Mutating an antibody Fv against an ArnR1-like winged helix protein

The target is the ArnR1-like winged helix-turn-helix domain-containing protein from Candidatus Nitrosocosmicus oleophilus.

Target sequence: MLLSLKEDLIVKILEISKEGIAKSKIFESLTYLSKSQINRTLAYIVDNRMLQFTEINLQYVTTDKGLSYLEDRYNQKL

Starting Fv, numbered sequentially along each chain: VH: QVQLQQSGTELVMPGASVKMSCKASGYTFTSYSMHWVKQRPGQGLEWIGSIIPYNGKTSHNEKFKGKATLTVDESSSTAYMQLSSLTSEDSAVYFCSREYRGLDYFDYWGQGTSVTVSS VL: DIVLTQSPAILSVSPGERVSFSCRASQNIGDYLHWYQQRTNESPRLIIKYADMLQSGIPSRFSGSGSGTDFTLSINSVESEDIADYYCQQTESLPYTFGGGTKLELK

Modelled complex:
């Protein structure tokens, strides 16, 4: 499944988005990845309600569901 | 139940202006950018521009700067587009569409407003 | 502006056949490519986002592939409700642009 290849990227995006982050800063934090890989992962995370976007400051913020995902990943030691 | 309800058909004279509306319901209006798209008969789709409802900031396709003016009324959850100095080239169906959460694709579209500029 | 060239202009197929739609970009757009379906007298409807991600509520017979400049939309078993025009859209750079469309019709 494509999901297992992306789990580290999902975790990283959720981690850096805890306090709010602009899309441009996400790209800058992950320069070793293509913008398309990042955007595909953002679409997945937002669709699954782990990340929210606000027009007020144009930032992504990790939701409570996203924080729970992080906790589960840490507890499972993947 | 996301819905974008657009205003009705416009028959207008050359040189005039027309202002059409796109009323949003079923979601938080200020959380999604609104886009406008032109479709001429027998032709494809052309992106006009966008507006951020929260602060009213716009972006335009250069072809439509001076032609299209984009505004919103946050209190009524309605986006507007005004077309000025109409010519036959402006006869088309105009759609509003919602950008999904800053991810640049359009997940819901209005039903379209038909504009006919008489000769 | 980035030009998207869709081919063929018209696809004529029988129900149950597999069909593929082509979209070619004039420059590398990564996977910033989305597909829309437009039935006669209707507004466009999002089918595929970011080249290969199926939109919620769209039947699994639809799929997308490609990156860079060459993109494909596929329907693995065409149904009568799939009769429509199909458009690709790039959002890599402003202005956003659409392809000229491909019309799907039944034989």
């Amino acid at each position: 499944m494509l999901l297992s290849l992306k789990e580290d990227l999902i975790v990283k995006i959720l981690e850096i988005s805890k306090e709010g982050i602009a899309k441009s800063k996400i790209f800058e934090s992950l320069t070793y990845l293509s913008k398309s890989q990042i955007n595909r992962t953002l679409a997945y995370i937002v669709d699954n309600r782990m990340l929210q976007f606000t027009e007020i400051n144009l930032q992504y913020v990790t939701t409570d569901k996203g924080l729970s995902y992080l906790e589960d990943r840490y507890n499972q030691k993947l | 139940q996301v819905q974008l309800q657009q205003s009705g058909t416009e028959l207008v004279m050359p040189g005039a202006s027309v202002k059409m509306s796109c009323k949003a319901s079923g979601y938080t209006f200020t959380s999604y950018s609104m886009h406008w798209v032109k479709q001429r008969p027998g032709q494809g789709l052309e992106w006009i521009g966008s507006i951020i409802p929260y602060n009213g900031k716009t972006s335009h396709n250069e072809k439509f700067k001076g032609k299209a003016t984009l505004t919103v009324d946050e209190s009524s959850s309605t986006a507007y587009m005004q077309l000025s100095s109409l010519t036959s080239e402006d006869s088309a169906v105009y759609f509003c569409s919602r950008e999904y959460r800053g991810l640049d694709y359009f997940d819901y579209w209005g039903q379209g407003t038909s504009v006919t500029v008489s000769s | 502006d980035i030009v998207l060239t869709q081919s063929p202009a018209i696809l004529s197929v029988s129900p149950g056949e597999r069909v593929s739609f082509s979209c070619r970009a004039s420059q590398n757009i990564g996977d910033y490519l989305h597909w829309y379906q437009q039935r006669t007298n209707e507004s466009p409807r999002l089918i595929i986002k970011y080249a290969d991600m199926l939109q919620s509520g769209i039947p699994s017979r639809f799929s997308g592939s490609g990156s860079g400049t060459d993109f494909t939309l596929s329907i693995n078993s065409v149904e009568s409700e799939d009769i429509a025009d199909y458009y690709c859209q790039q959002t890599e750079s402003l202005p956003y642009t659409f392809g000229g469309g491909t019309k799907l019709e039944l034989k």

Every structure and binding outcome here is a computed prediction, not a laboratory measurement.

Design 1. Heavy S31Y, Y54W and Y100H enlarge a side chain in each of CDR-H1 and CDR-H2 and put a smaller ring in CDR-H3. The template, meaning the best design so far, is the starting Fv, which the prediction cannot place reliably on the target, so the old residues have no known contacts. The predicted consequence for complex formation is a loss. The mutant cannot be placed either, leaving the cause open, and the mutations are dropped.

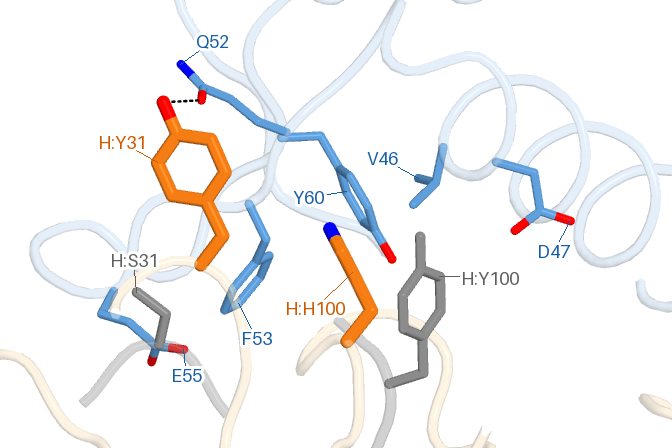
Heavy Y100H and S31Y, with old side chains in gray, new ones in orange, and target residues including V46, F53 and E55 in blue. These views use one predicted model apiece and draw its polar contacts as dashes; a bond that most other predictions lack is treated as absent in the text.

Design 2. Light D31P replaces an acidic CDR-L1 residue, whose partners are unknown, with proline. Compared with the template, it is predicted to reduce affinity. Proline restricts a loop's backbone, but with the binding position still uncertain there is no telling whether that matters here. The aspartate stays.

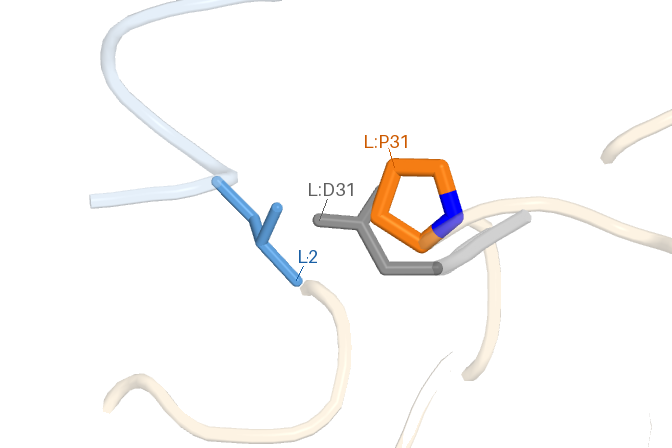
Light D31P near target L2, with the old binder overlaid on the new pose.

Design 3. Light D31A in CDR-L1, K49Y in the framework and D52K in CDR-L2 remove two charges and reverse another, all at positions without established contacts. Carrying them, the binder is impaired in predicted binding relative to the template. No dependable interface emerges to show which mutation is responsible, and none is kept.

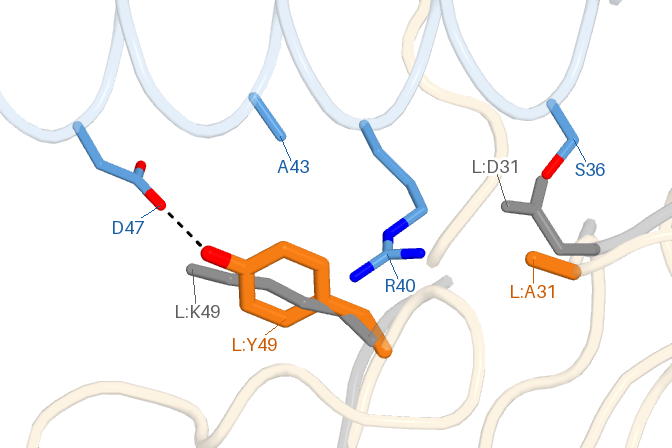
Light D31A and K49Y with target S36, R40, A43 and D47.

Design 4. Heavy Y32R trades a CDR-H1 aromatic ring, with no assigned partner, for a long, positively charged side chain. This binder is expected to bind more weakly than the template. Its placement is too uncertain to suggest why, and the tyrosine remains.

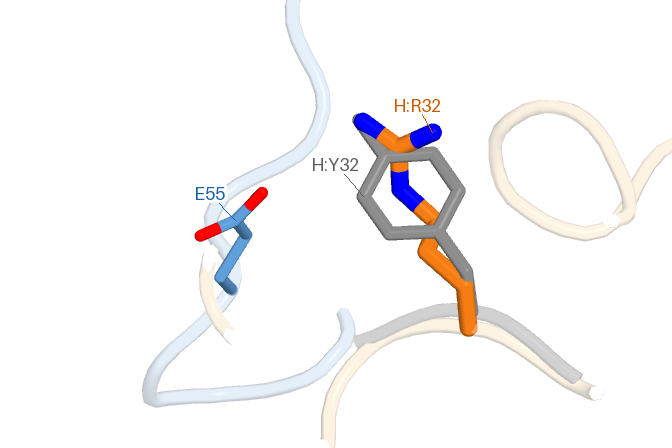
Heavy Y32R near target E55, with the old binder superimposed on the new pose.

Design 5. Light D52K now appears alone, turning a negative charge of unknown role in CDR-L2 into a positive one. Against the template, it likely loses on binding. There are still no trustworthy contacts to read, but this time the result belongs to a single mutation, which is discarded.

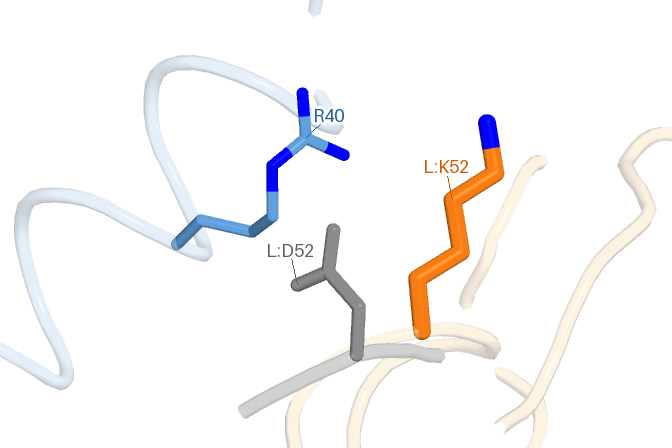
Light D52K with target R40.

Design 6. Heavy Y100R and R101E rearrange the charges of CDR-H3, while light Y32W enlarges a ring in CDR-L1. What the old residues touch is unresolved. With these mutations, the binder is modelled as holding the target less firmly. It again lacks a well-defined position that could explain the result, and the template stands.

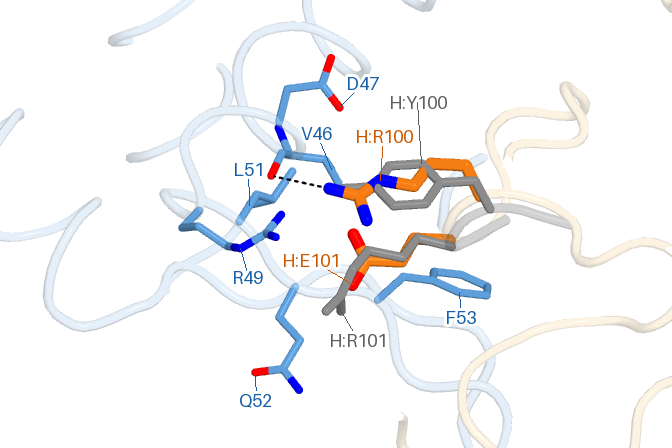
Heavy R101E and Y100R with target residues including V46, D47, R49 and F53.

Design 7. Heavy L103F keeps a CDR-H3 position hydrophobic but swaps a branched side chain, its contacts undetermined, for a flat ring. The computed effect on complex formation is a loss. The ring may be harder to accommodate, although no reliable structure backs that guess. Leucine is retained.

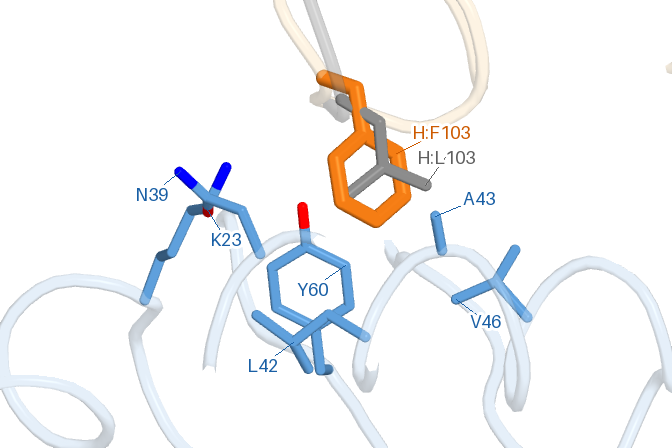
Heavy L103F among target residues including N39, L42, A43 and V46.

Design 8. Heavy I52N makes a CDR-H2 position polar, heavy Y100K adds a positive charge to CDR-H3, and light Y50V removes a ring from CDR-L2. None of the old residues has a settled partner. Together the mutations are predicted to lower affinity compared with the template. The complex remains too poorly defined to explain this, so the starting Fv carries on unchanged.

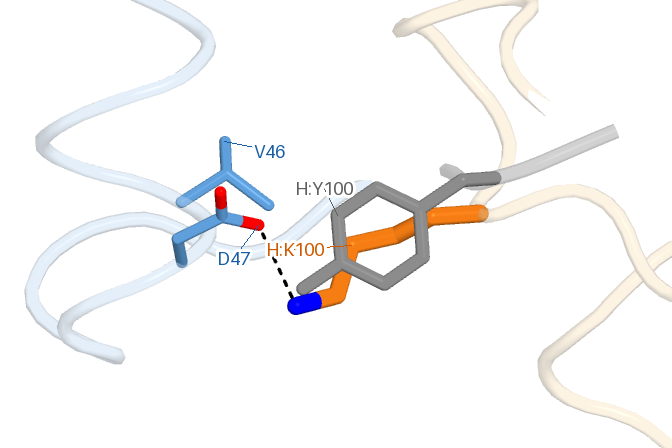
Heavy Y100K with target V46 and D47.

Design 9. Light D31F replaces the CDR-L1 aspartate, still without known contacts, with a large hydrophobic ring. Carrying it, the binder is greatly improved in predicted binding and becomes the new template. The Fv now takes a well-defined position, with light F31 lying against target S36, Q37 and R40 and hydrogen bonding through its backbone to S36. Since proline also removes the charge and does not help, the gain probably comes from a sizeable nonpolar side chain covering this helical surface.

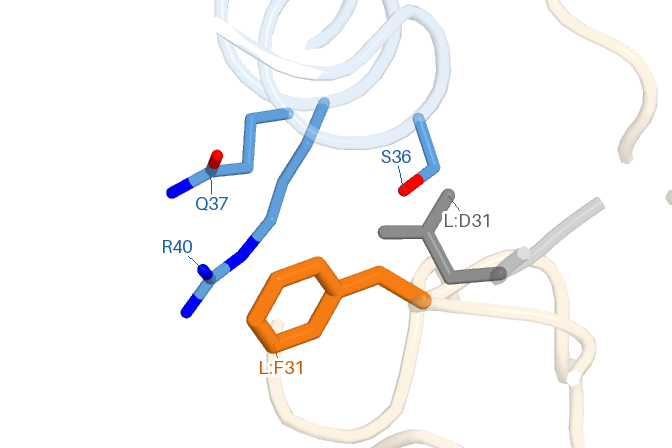
Light D31F with target S36, Q37 and R40.

Design 10. Light D52L puts an uncharged side chain of similar shape in place of the CDR-L2 aspartate, which forms a salt bridge with target R40 in the template. This binder is predicted to bind far more weakly, and it can no longer be placed with confidence. Leucine cannot pair with arginine's charge, so the salt bridge looks like an anchor, a reading that also fits the earlier loss with lysine. Light D52 stays.

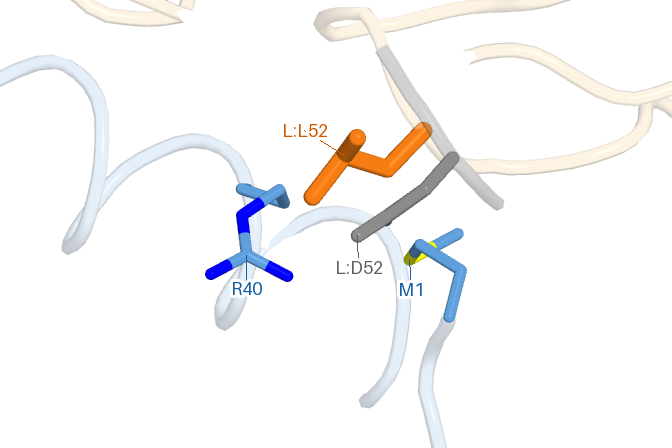
Light D52L with target M1 and R40.

Design 11. Heavy Y100A and D104E in CDR-H3 come with light F31L. In the template, heavy Y100 rests against target V46 and F53 and hydrogen bonds to the F53 backbone, heavy D104 grazes target N39, and light F31 covers target S36, Q37 and R40. Against the template, the combination likely ties on binding and is not carried forward. Heavy A100 has no persistent contact, heavy E104 still only brushes N39, and light L31 keeps the backbone bond to S36 and the packing on S36 and Q37, though not on R40. Leucine may therefore do much of phenylalanine's job, and the tyrosine's contacts may be dispensable, but gains and losses could also be cancelling.

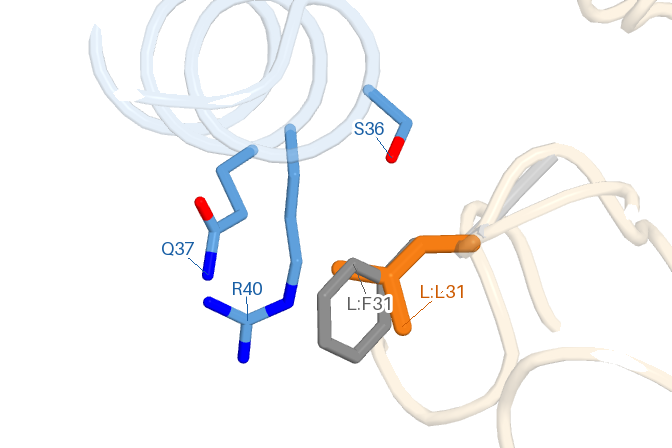
Light F31L with target S36, Q37 and R40.

Design 12. Heavy Y100F removes a hydroxyl, heavy R101E reverses a charge, and light Y32G strips a side chain from CDR-L1. Beforehand, heavy Y100 touches target V46 and F53, heavy R101 leans on target F53 and bonds through its backbone to target Y60, and light Y32 meets target S36 and hydrogen bonds to N39. With these mutations, the binder is predicted to hold the target more firmly, and all three enter the template. Heavy F100 keeps only V46, heavy E101 preserves the arginine's contacts, and light G32 hardly reaches S36. Elsewhere, heavy T28 gains packing and a hydrogen bond with target E55, and heavy S31 bonds to the E55 backbone. Heavy T30 and Y54 let go of E55, as heavy L103 does of V46. Because the mutated residues gain no contacts themselves, the benefit may lie in how CDR-H1 settles against the E55 loop, but no single mutation can take the credit.

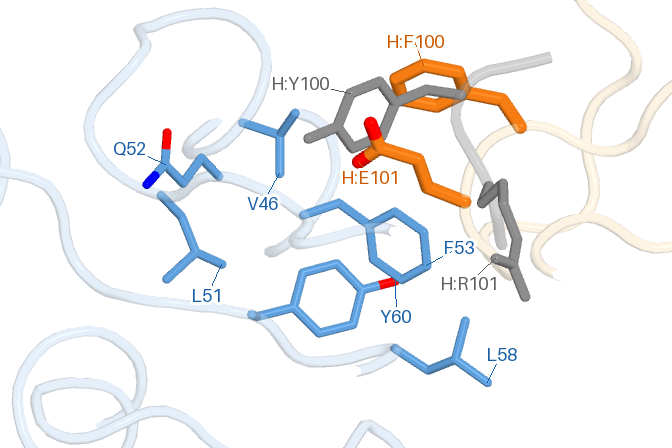
Heavy R101E and Y100F with target residues including V46, F53 and Y60.

Design 13. Heavy T28N substitutes an amide for the CDR-H1 threonine that both touches and hydrogen bonds to target E55. The prediction for complex formation is essentially no difference, so the template keeps threonine. Asparagine maintains the packing without the hydrogen bond, which suggests that this particular bond contributes little.

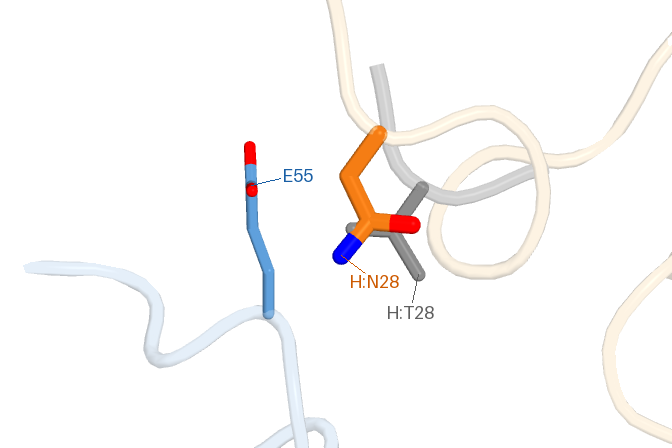
Heavy T28N with target E55.

Design 14. Light Y50R replaces a CDR-L2 tyrosine that spreads across target S36, N39, R40 and A43 and bonds through its backbone to R40. Compared with the template, it is predicted to reduce affinity sharply, and it is dropped. The arginine touches only N39 and R40, and the Fv shifts on the target. Heavy T28 and S31 lose their hold on target E55, heavy S33 hydrogen bonds to it instead, and heavy Y54 meets target I56. A flexible, positive side chain is probably a poor substitute for a broad ring on this helix, especially beside the positive R40.

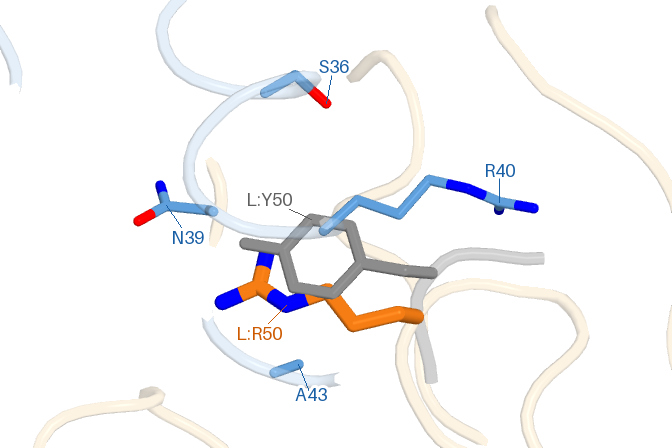
Light Y50R with target S36, N39, R40 and A43.

Design 15. Heavy I52F places an aromatic ring at a CDR-H2 position where isoleucine makes no lasting contact with the target. Carrying it, the binder improves on the template in predicted binding, and the mutation is kept. Heavy F52 sits against L58 on a target strand, so its longer reach likely adds hydrophobic packing that isoleucine cannot supply.

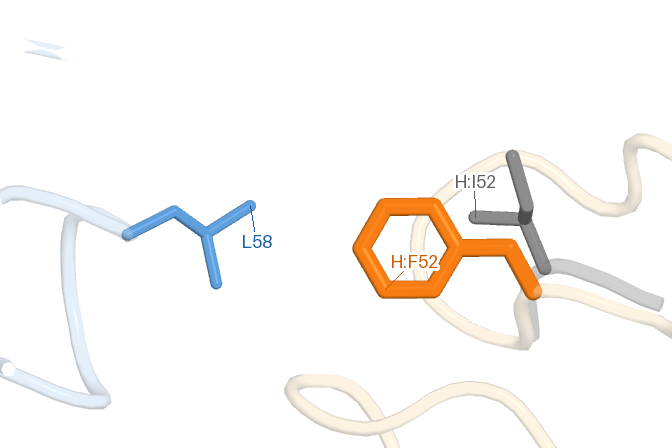
Heavy I52F with target L58.

The best design overall is design 15, which carries heavy I52F, Y100F and R101E together with light D31F and Y32G. It is predicted to bind far better than the starting Fv, and its interface is modelled with confidence.

Final sequence: VH: QVQLQQSGTELVMPGASVKMSCKASGYTFTSYSMHWVKQRPGQGLEWIGSIFPYNGKTSHNEKFKGKATLTVDESSSTAYMQLSSLTSEDSAVYFCSREFEGLDYFDYWGQGTSVTVSS VL: DIVLTQSPAILSVSPGERVSFSCRASQNIGFGLHWYQQRTNESPRLIIKYADMLQSGIPSRFSGSGSGTDFTLSINSVESEDIADYYCQQTESLPYTFGGGTKLELK

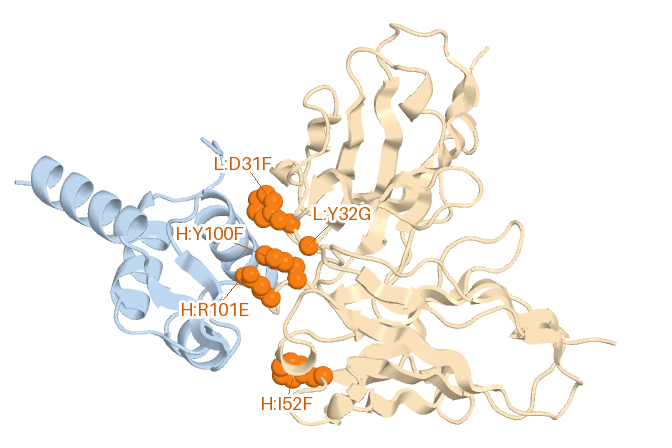
The final complex, with the target in pale blue, the binder in pale orange, and side chains that differ from the start as orange spheres.

So what does this target want from a binder? Along its helical face, the predictions favor broad packing flanked by complementary charges. Light 31 suits a sizeable hydrophobic residue beside target S36, with phenylalanine best supported and leucine plausible. Light 50 suits a tyrosine spanning the helix, and light 52 an aspartate paired with target R40. The final model also shows salt bridges from light K49 to target D47 and from heavy D104 to target K35, although no single mutation tests either.

On the heavy chain, the predictions favor phenylalanine at 52 to reach target L58. Heavy F100 against target V46 and heavy E101 against target F53 are supported only as a set with light G32. Heavy Y32, which ends up on target F53 and E55, and heavy L103, on target N39, L42 and A43, seem worth keeping, though their replacements fare worse only in designs without a reliable structure. Heavy 28 accepts threonine or asparagine.

The clearest things to avoid are removing or reversing the charge at light 52 and putting arginine at light 50, both next to target R40. Proline at light 31 is also disfavored. Extra hydrophobic surface helps predicted binding where it finds something to pack against, as at light 31 and heavy 52, but not at the price of the salt bridge to R40.